Substitutions in a nanobody against a Bacteroidaceae ferredoxin domain protein

The target is a 4Fe-4S ferredoxin iron-sulfur binding domain-containing protein from Bacteroidaceae: MLLYFSGTGNSRWVANSLAKLLNERVCALLDVAARPSLFDLKEGEALGFVFPVYAWGPPVLVTDILAKLQAKQVPSYVYFVCTCGDDTGKTAAIFSRAVQEKGWMCRAGFSVIMPETYVCLPGFDVDPKDKERKKLREAVGRIEEIARYVAGRAEKEDCNEGGFPWVKSYLIRPLFNRFMTSAESFHVTAACISCGKCVTACPLQNVRLEKGRPVWGKDCAMCLSCYHHCPKHAVAYGNLTKKKGQYTLD

The starting nanobody, numbered sequentially rather than by an antibody scheme: QVQLQESGGGSVQAGGSLTLSCAASGYTLSHIFMGWFRQAPGKENEGVAAIRGDGGGTTYADSVKGRFTISRDNAKDTVYLRMNSLKPEDTAIYYCASLTRDKDYGSTDVYWGQGTQVTVSS

Structure prediction before any mutation:
Amino acid sequence: MLLYFSGTGNSRWVANSLAKLLNERVCALLDVAARPSLFDLKEGEALGFVFPVYAWGPPVLVTDILAKLQAKQVPSYVYFVCTCGDDTGKTAAIFSRAVQEKGWMCRAGFSVIMPETYVCLPGFDVDPKDKERKKLREAVGRIEEIARYVAGRAEKEDCNEGGFPWVKSYLIRPLFNRFMTSAESFHVTAACISCGKCVTACPLQNVRLEKGRPVWGKDCAMCLSCYHHCPKHAVAYGNLTKKKGQYTLD
Amino acid sequence: QVQLQESGGGSVQAGGSLTLSCAASGYTLSHIFMGWFRQAPGKENEGVAAIRGDGGGTTYADSVKGRFTISRDNAKDTVYLRMNSLKPEDTAIYYCASLTRDKDYGSTDVYWGQGTQVTVSS
């Protein structure tokens, strides 16, 4: 069984691709959080988590939901696959510790390089189209390789940690999570057509229409789904995103 | 390349104070965070303090909170660590570091200085 969280479609696409290769069932992690009966792991069934890397670690909501999962018995094989634009930092260590804290054991973990999605700081943007296409081509072969390891129940950590992974995940990630996850800078430009796609795109249901214009609540994962799915490029973050691109996985 | 140059290390008695500085130079990159690490004899590297590239937010290791203050001079690309109430266990090589975004290569990396010795006598 594969449980996924995805903002722009990268992790959903990886989860669906793995599930097809492994002949495994797939469920959105947030659907399980809303309806715990959807998590009914069979005896001997593998349990995989697929999620994007946020600030060199798993999204906080992923580890929060993991902590609340109830299984009839200890899962025999727990693994994860994380998607990243560049590197993972210590995502494997953070996620594996969260698994261990509920009395389970993470047996394998993998990373997949996917197109860049973060736009909320200077120097960050989506990838150029040629780089995006290259990453997507290489991800197909990587997913096939991961599927072979999982089918064989490999005990392996194979993540692209990058340089200085401890600094990124244990010093800098807390700063990101404290100071750079505010939804207050989200707004729309005059290009907004009141279509409501940002409302339906929000995985936390944190966006609502008021007088035909979207309003953001306080419970934001900074997944940027609302920004990337706007058909008019009308969703903006401060003054940083006016000239930046959008990316979703079709 | 980003280059980081530390200064202000030295020897002091317990209870004393020192201020470290770190000047960043090189071609224009986005410094996302800047900060200080230390390596004490026989110990692993420890993060000490970090500050946002714009000077907004700071974080501290629990072992130094309330005694150390990180600050930044935005005009000079310089980060300071004011160390008060120094203890013998603060003895270490202190390294300046920067988390830096290179938009041309699409990479985010850490750059280090050469380190400066701080010695606190009991």

Every structure and effect on binding described here comes from computation, not experiment.

Predicted binding worsens with Phe33 to Thr in the binder's CDR1. The phenylalanine lies against target Ile172, Leu175, Phe176 and Met180, while the variant cannot be placed reliably. Threonine is probably too short and polar for this hydrophobic patch. The starting design remains the running best.

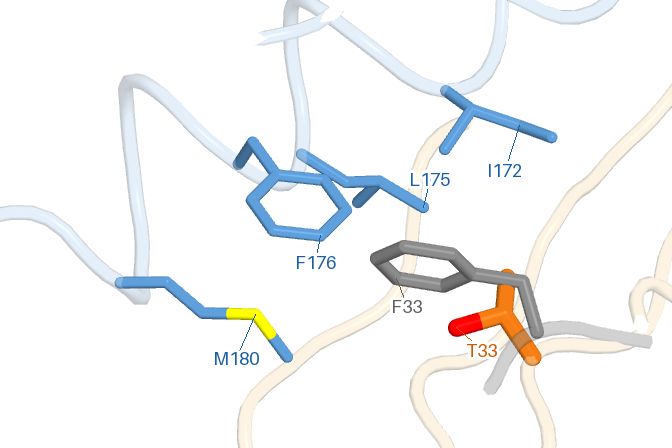
Phe33 to Thr overlaid on the earlier pose by target Ile172, Leu175, Phe176 and Met180, with the old side chain gray, the new one orange and target residues blue. These views use one predicted model apiece and draw its polar contacts as dashes; the discussion ignores those that don't recur across predictions.

Two substitutions are made together, Gly57 to Arg in CDR2 and Arg101 to Asp in CDR3, and predicted binding declines. Gly57 only grazes target Phe179, but Arg101 hydrogen-bonds to the target's Gly123 backbone and rests on Phe124. Aspartate cannot donate that bond, a plausible cost, though the variant's pose is uncertain and either substitution could be responsible. Both are dropped.

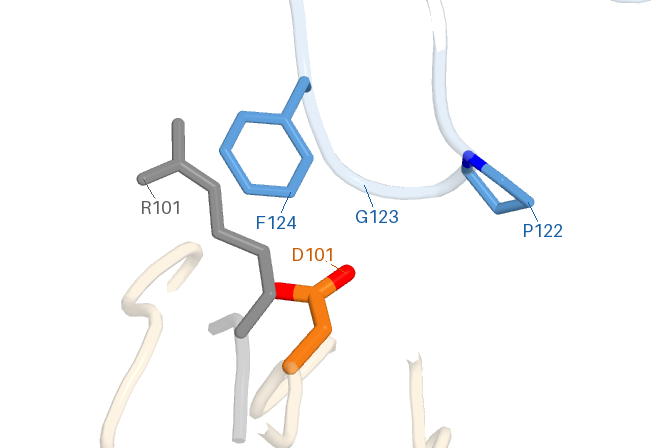
Arg101 to Asp near target Pro122, Gly123 and Phe124.

The Ile32 to Val variant, altered in CDR1, is predicted to associate more readily than the running best, and replaces it. Isoleucine meets target Phe124, whereas the smaller valine meets Leu121 too. Binder Asp54 gains contact with target Pro122 and Arg101 forms a salt bridge to target Glu116, although Phe33 and Trp112 lose their respective contacts with target Met180 and Phe164. Trimming the side chain may let the binder settle closer to this target loop.

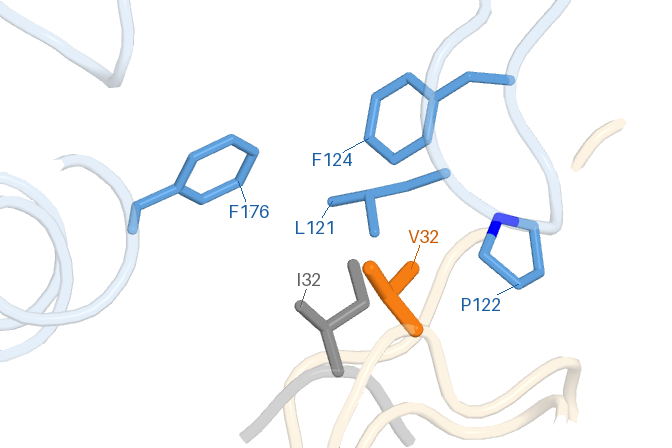
Ile32 to Val beside target Leu121, Pro122, Phe124 and Phe176.

For Arg52 to Gly in CDR2, the computed verdict is an impaired binder. The arginine lies along target Leu121 and Phe179, and the variant has no dependable pose. Removing a long side chain with nothing to take its place probably leaves that hydrophobic surface uncovered. Arg52 stays.

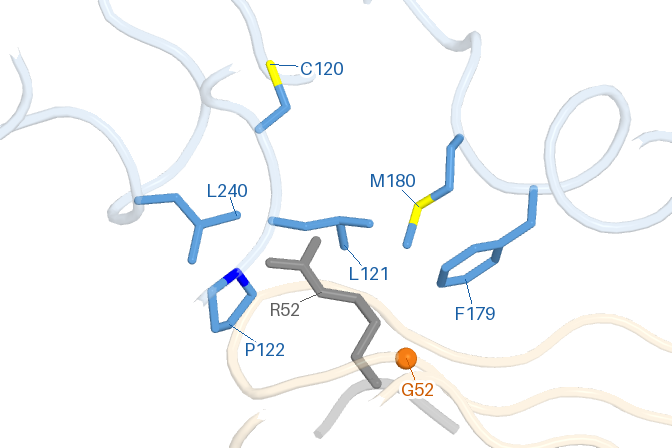
Arg52 to Gly near target Cys120, Leu121, Pro122, Phe179, Met180 and Leu240.

Against the target, Thr58 to Leu in CDR2 is expected to make a worse binder. Both side chains only brush target Phe179, so the contacts do not explain the decline. Threonine is kept.

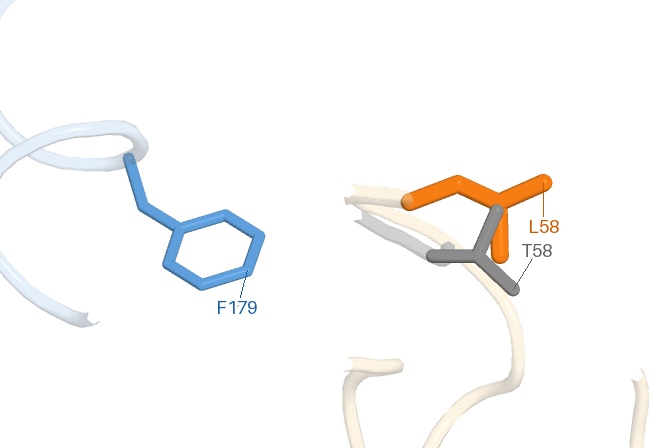
Thr58 to Leu beside target Phe179.

Modelled binding improves with Ser30 to Val in CDR1. Serine hardly reaches target Pro122 and Gly123, while valine sits against both. A proline ring and a glycine offer a shallow surface that plausibly suits a compact nonpolar group better than a hydroxyl. Val30 joins the running best.

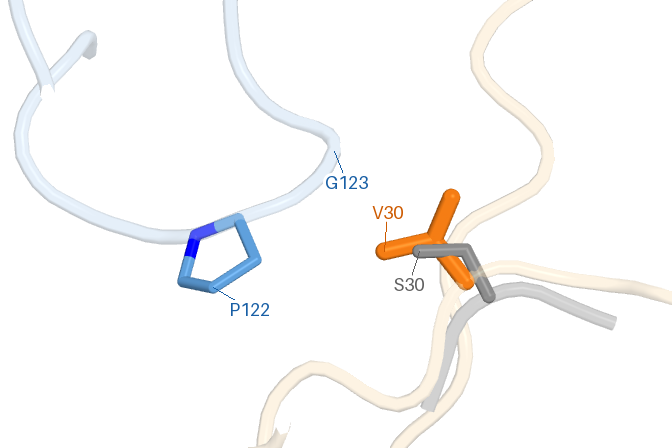
Ser30 to Val beside target Pro122 and Gly123.

The next variant pairs Arg52 to Trp in CDR2 with Val110 to Trp in CDR3, and the predicted outcome is a steep decline. In the running best, Arg52 meets target Leu121, Pro122, Phe179 and Leu240, and Val110 nestles among target Phe164, Val167, Lys168 and Ile172. The variant finds no reliable placement. One or both rigid indole rings may be too bulky for these sites, and neither is kept.

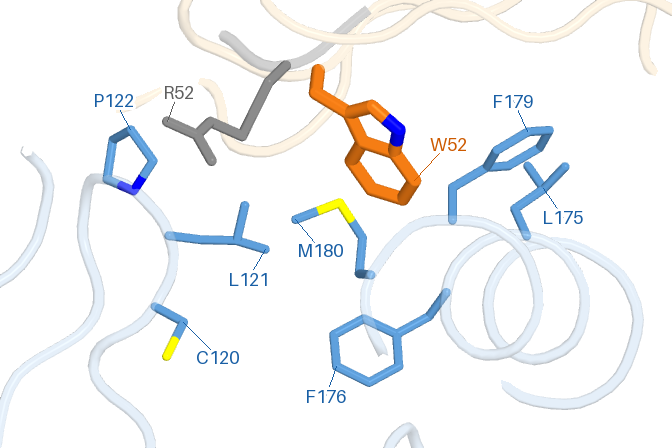
Arg52 to Trp near target Cys120, Leu121, Pro122, Leu175, Phe176, Phe179 and Met180.

With Asp109 to Asn in CDR3, the binder is predicted to associate about as readily as the running best. Aspartate has only a marginal contact with target Lys168, and asparagine has no consistent partner. The negative charge seems to contribute little, and the substitution is not adopted here.

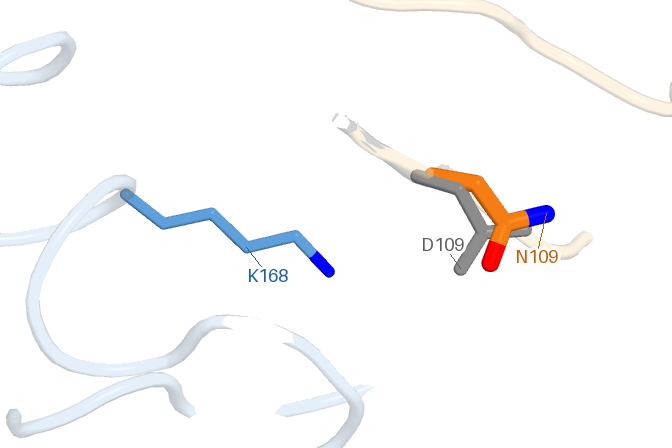
Asp109 to Asn near target Lys168.

Phe33 to Gly in CDR1 yields a severely impaired binder in the prediction. The ring contacts target Leu121, Phe176 and Phe179 in the running best, and without it the pose becomes uncertain. Together with the threonine result, this suggests that the position needs a large hydrophobic side chain. Phe33 stays.

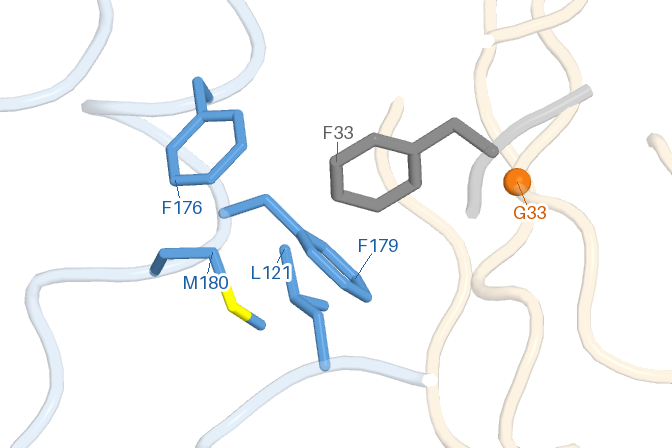
Phe33 to Gly overlaid on the earlier pose by target Leu121, Phe176, Phe179 and Met180.

Gly57 to Phe in CDR2 leaves predicted binding essentially unchanged. The new ring lies against target Phe179, which glycine only skims, and against Met180. Binder Trp112 regains target Phe164, while Phe33 exchanges target Phe176 for Met180. The gains and the rearrangement may cancel, and the running best stands.

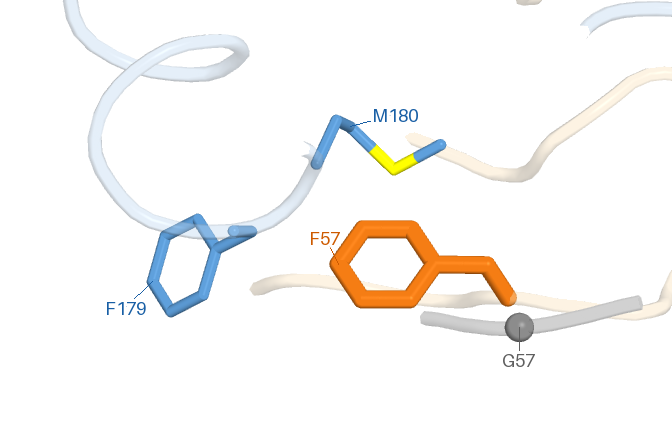
Gly57 to Phe beside target Phe179 and Met180.

Computed binding holds with Thr108 to Ser in CDR3. Serine preserves the contact with target Trp56 and the backbone hydrogen bond to target Lys168, though the one to target Asp86 disappears. Either small hydroxyl side chain appears adequate, and threonine is retained.

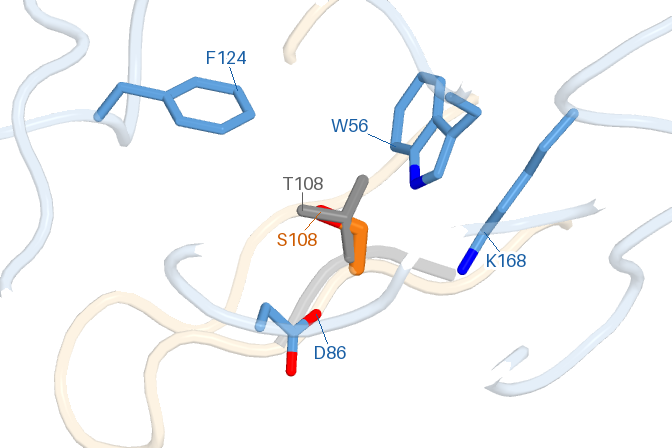
Thr108 to Ser among target Trp56, Asp86, Phe124 and Lys168.

The binder next receives Arg52 to Phe in CDR2, along with Lys103 to Leu, Tyr105 to Trp and Ser107 to Tyr in CDR3. Predicted binding falls sharply. Phe52 meets target Met180 in place of the arginine's Leu121, Pro122, Phe179 and Leu240. Trp105 loses the backbone hydrogen bond to target Lys131, while positions 103 and 107 stay at the fringes of target Gly123 and Asp86.

Other links go too: binder Asp54 with target Pro122, Arg101 with Glu116, and Thr108 with Asp86. The added hydrophobic bulk seems to disturb more than it contributes, but no single substitution can be blamed. All are discarded.

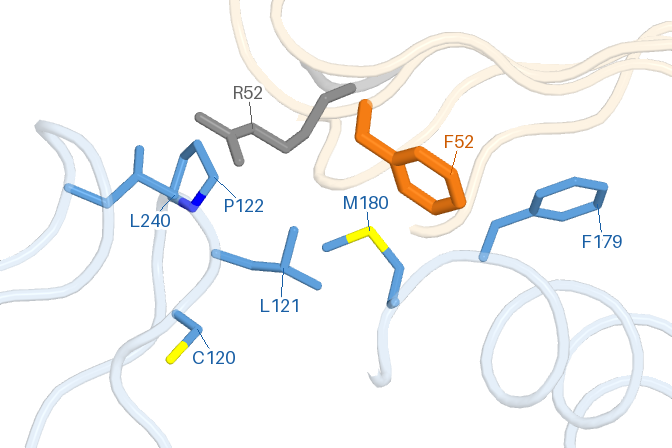
Arg52 to Phe near target Cys120, Leu121, Pro122, Phe179, Met180 and Leu240.

The Thr108 to Tyr variant, altered in CDR3, is predicted to associate far less readily than the running best. Threonine fits against target Trp56 and makes backbone hydrogen bonds to target Asp86 and Lys168, whereas the variant has no trustworthy pose. Since serine is tolerated, the ring probably exceeds the available room. Thr108 stays.

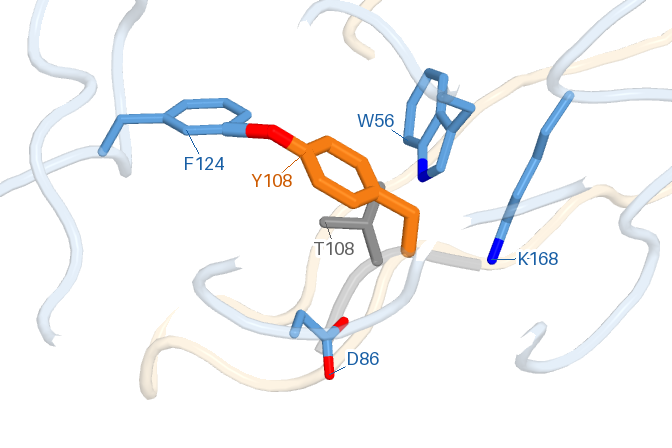
Thr108 to Tyr among target Trp56, Asp86, Phe124 and Lys168.

For His31 to Leu in CDR1, combined with Lys103 to Thr, Tyr105 to Ser and Asp109 to Asn in CDR3, the computed verdict is an improved binder. Thr103 rests on target Gly123, which lysine scarcely reaches. Position 105 gives up its backbone hydrogen bond to target Lys131 and only brushes that residue and Asp86, but neighboring Asp104 now makes such a bond. Position 31 still just grazes target Pro122, and Asn109 has no lasting contact.

Framework Asp62 also gains a salt bridge to target Arg178, while binder Leu99 leaves target Ile172. Smaller side chains may help CDR3 settle, though the credit cannot be assigned, and Asn109 alone made no clear difference earlier. The whole set enters the running best.

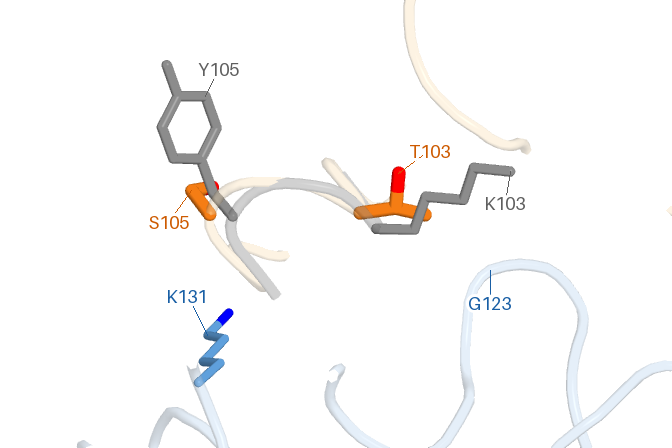
Lys103 to Thr and Tyr105 to Ser near target Gly123 and Lys131.

Leu29 to Asp in CDR1 is expected to make a better binder. Neither side chain holds a contact with the target, and binder Arg101 even loses its packing against target Gly123, so the contacts leave the gain unexplained. Asp29 is carried forward.

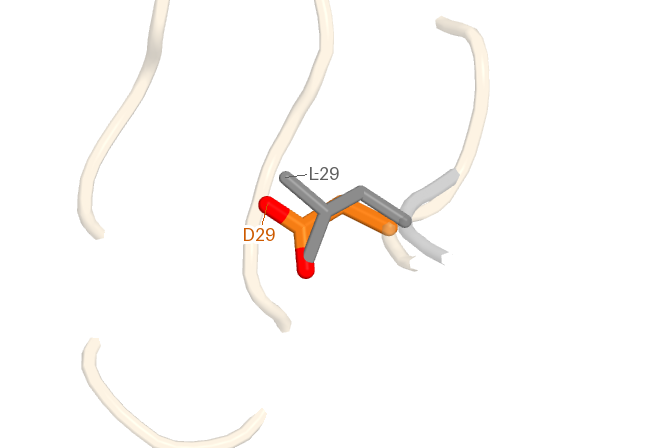
Leu29 to Asp, with no target residue close enough to be drawn.

Predicted binding worsens greatly with Arg101 to Leu in CDR3. Leucine touches target Gly123 and Phe124, but can form neither the salt bridge to Glu116 nor the hydrogen bond to the Gly123 backbone. Binder Arg52 picks up target Phe179 without making good the loss. The positive, hydrogen-bond-donating tip of Arg101 appears to matter, consistent with the earlier aspartate variant, and arginine is kept.

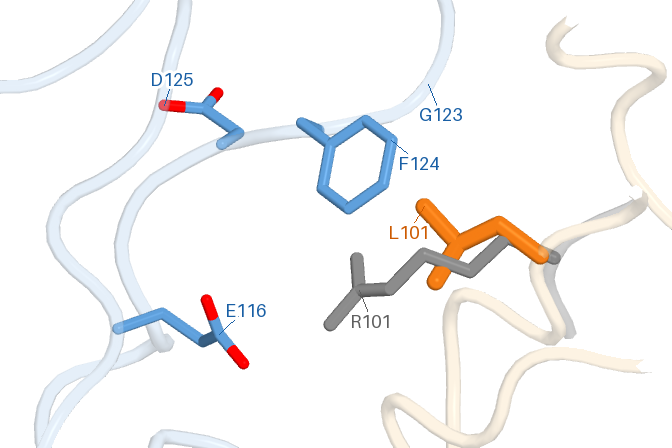
Arg101 to Leu near target Glu116, Gly123, Phe124 and Asp125.

Two CDR2 substitutions are combined, Arg52 to Gly and Gly57 to Phe, and the predicted outcome is an improvement. Gly52 gives up the arginine's contacts with target Leu121 and Leu240. Position 57, previously out of steady contact, now covers both with its ring, along with Phe176 and Phe179. Binder Thr59 trades contact with target Phe179 for a hydrogen bond to the Leu175 backbone. Arg101 adds a salt bridge to target Asp86, while Leu99 leaves target Trp56 and Thr108 loses its backbone bond to target Lys168.

Tried separately in earlier designs, Gly52 lowered predicted binding and Phe57 left it level. The likely reading is that removing the arginine opens room for the ring, which takes over its hydrophobic patch. Both are carried forward.

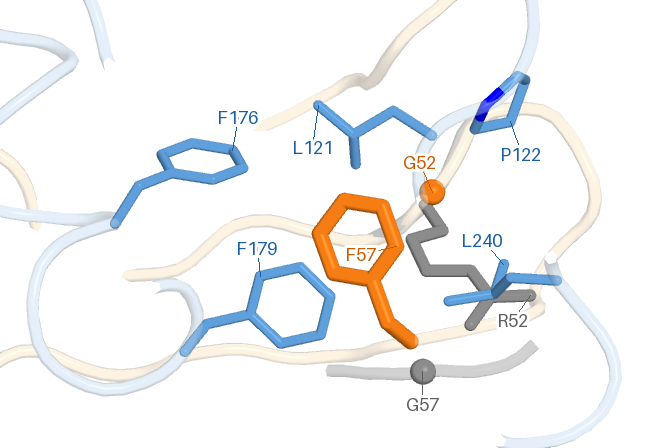
Gly57 to Phe and Arg52 to Gly near target Leu121, Pro122, Phe176, Phe179 and Leu240.

This variant is the best overall, with a confidently modelled interface and far better predicted binding than the starting design: QVQLQESGGGSVQAGGSLTLSCAASGYTDVLVFMGWFRQAPGKENEGVAAIGGDGGFTTYADSVKGRFTISRDNAKDTVYLRMNSLKPEDTAIYYCASLTRDTDSGSTNVYWGQGTQVTVSS

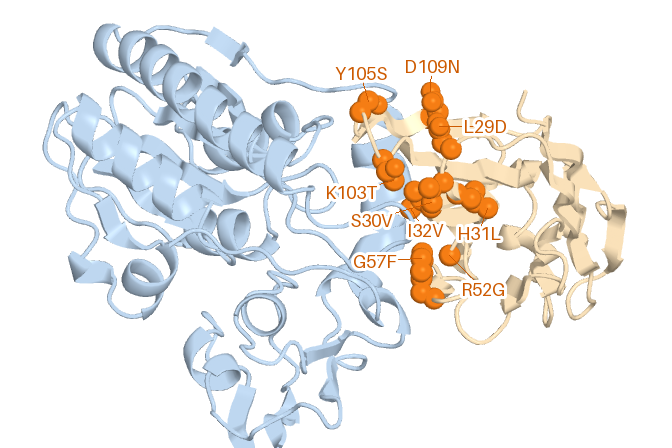
The final complex, with the target pale blue, the binder pale orange and side chains that differ from the start as orange spheres.

The predictions favor a binder that covers the target's hydrophobic helical surface with well-placed rings: Phe33 against Ile172 and Phe176, and Phe57, paired with Gly52, against Leu121, Phe176, Phe179 and Leu240. Binder Phe37, Val110 and Trp112 extend this cover over target Phe164, Val167, Leu171 and Leu175. The target loop from Leu121 to Phe124 suits compact side chains, with valines at binder positions 30 and 32.

Among polar contacts, the predictions most clearly favor Arg101, which reaches target Asp86, Glu116 and the Gly123 backbone. Binder Asp62 pairs with target Arg178, and position 108, beside target Lys168, accepts a small threonine or serine. They disfavor shrinking Phe33, replacing Arg101, putting leucine at 58 or tyrosine at 108, and removing Arg52 without filling its space. Variants that add several bulky aromatics at once, including one at position 52, also fare poorly.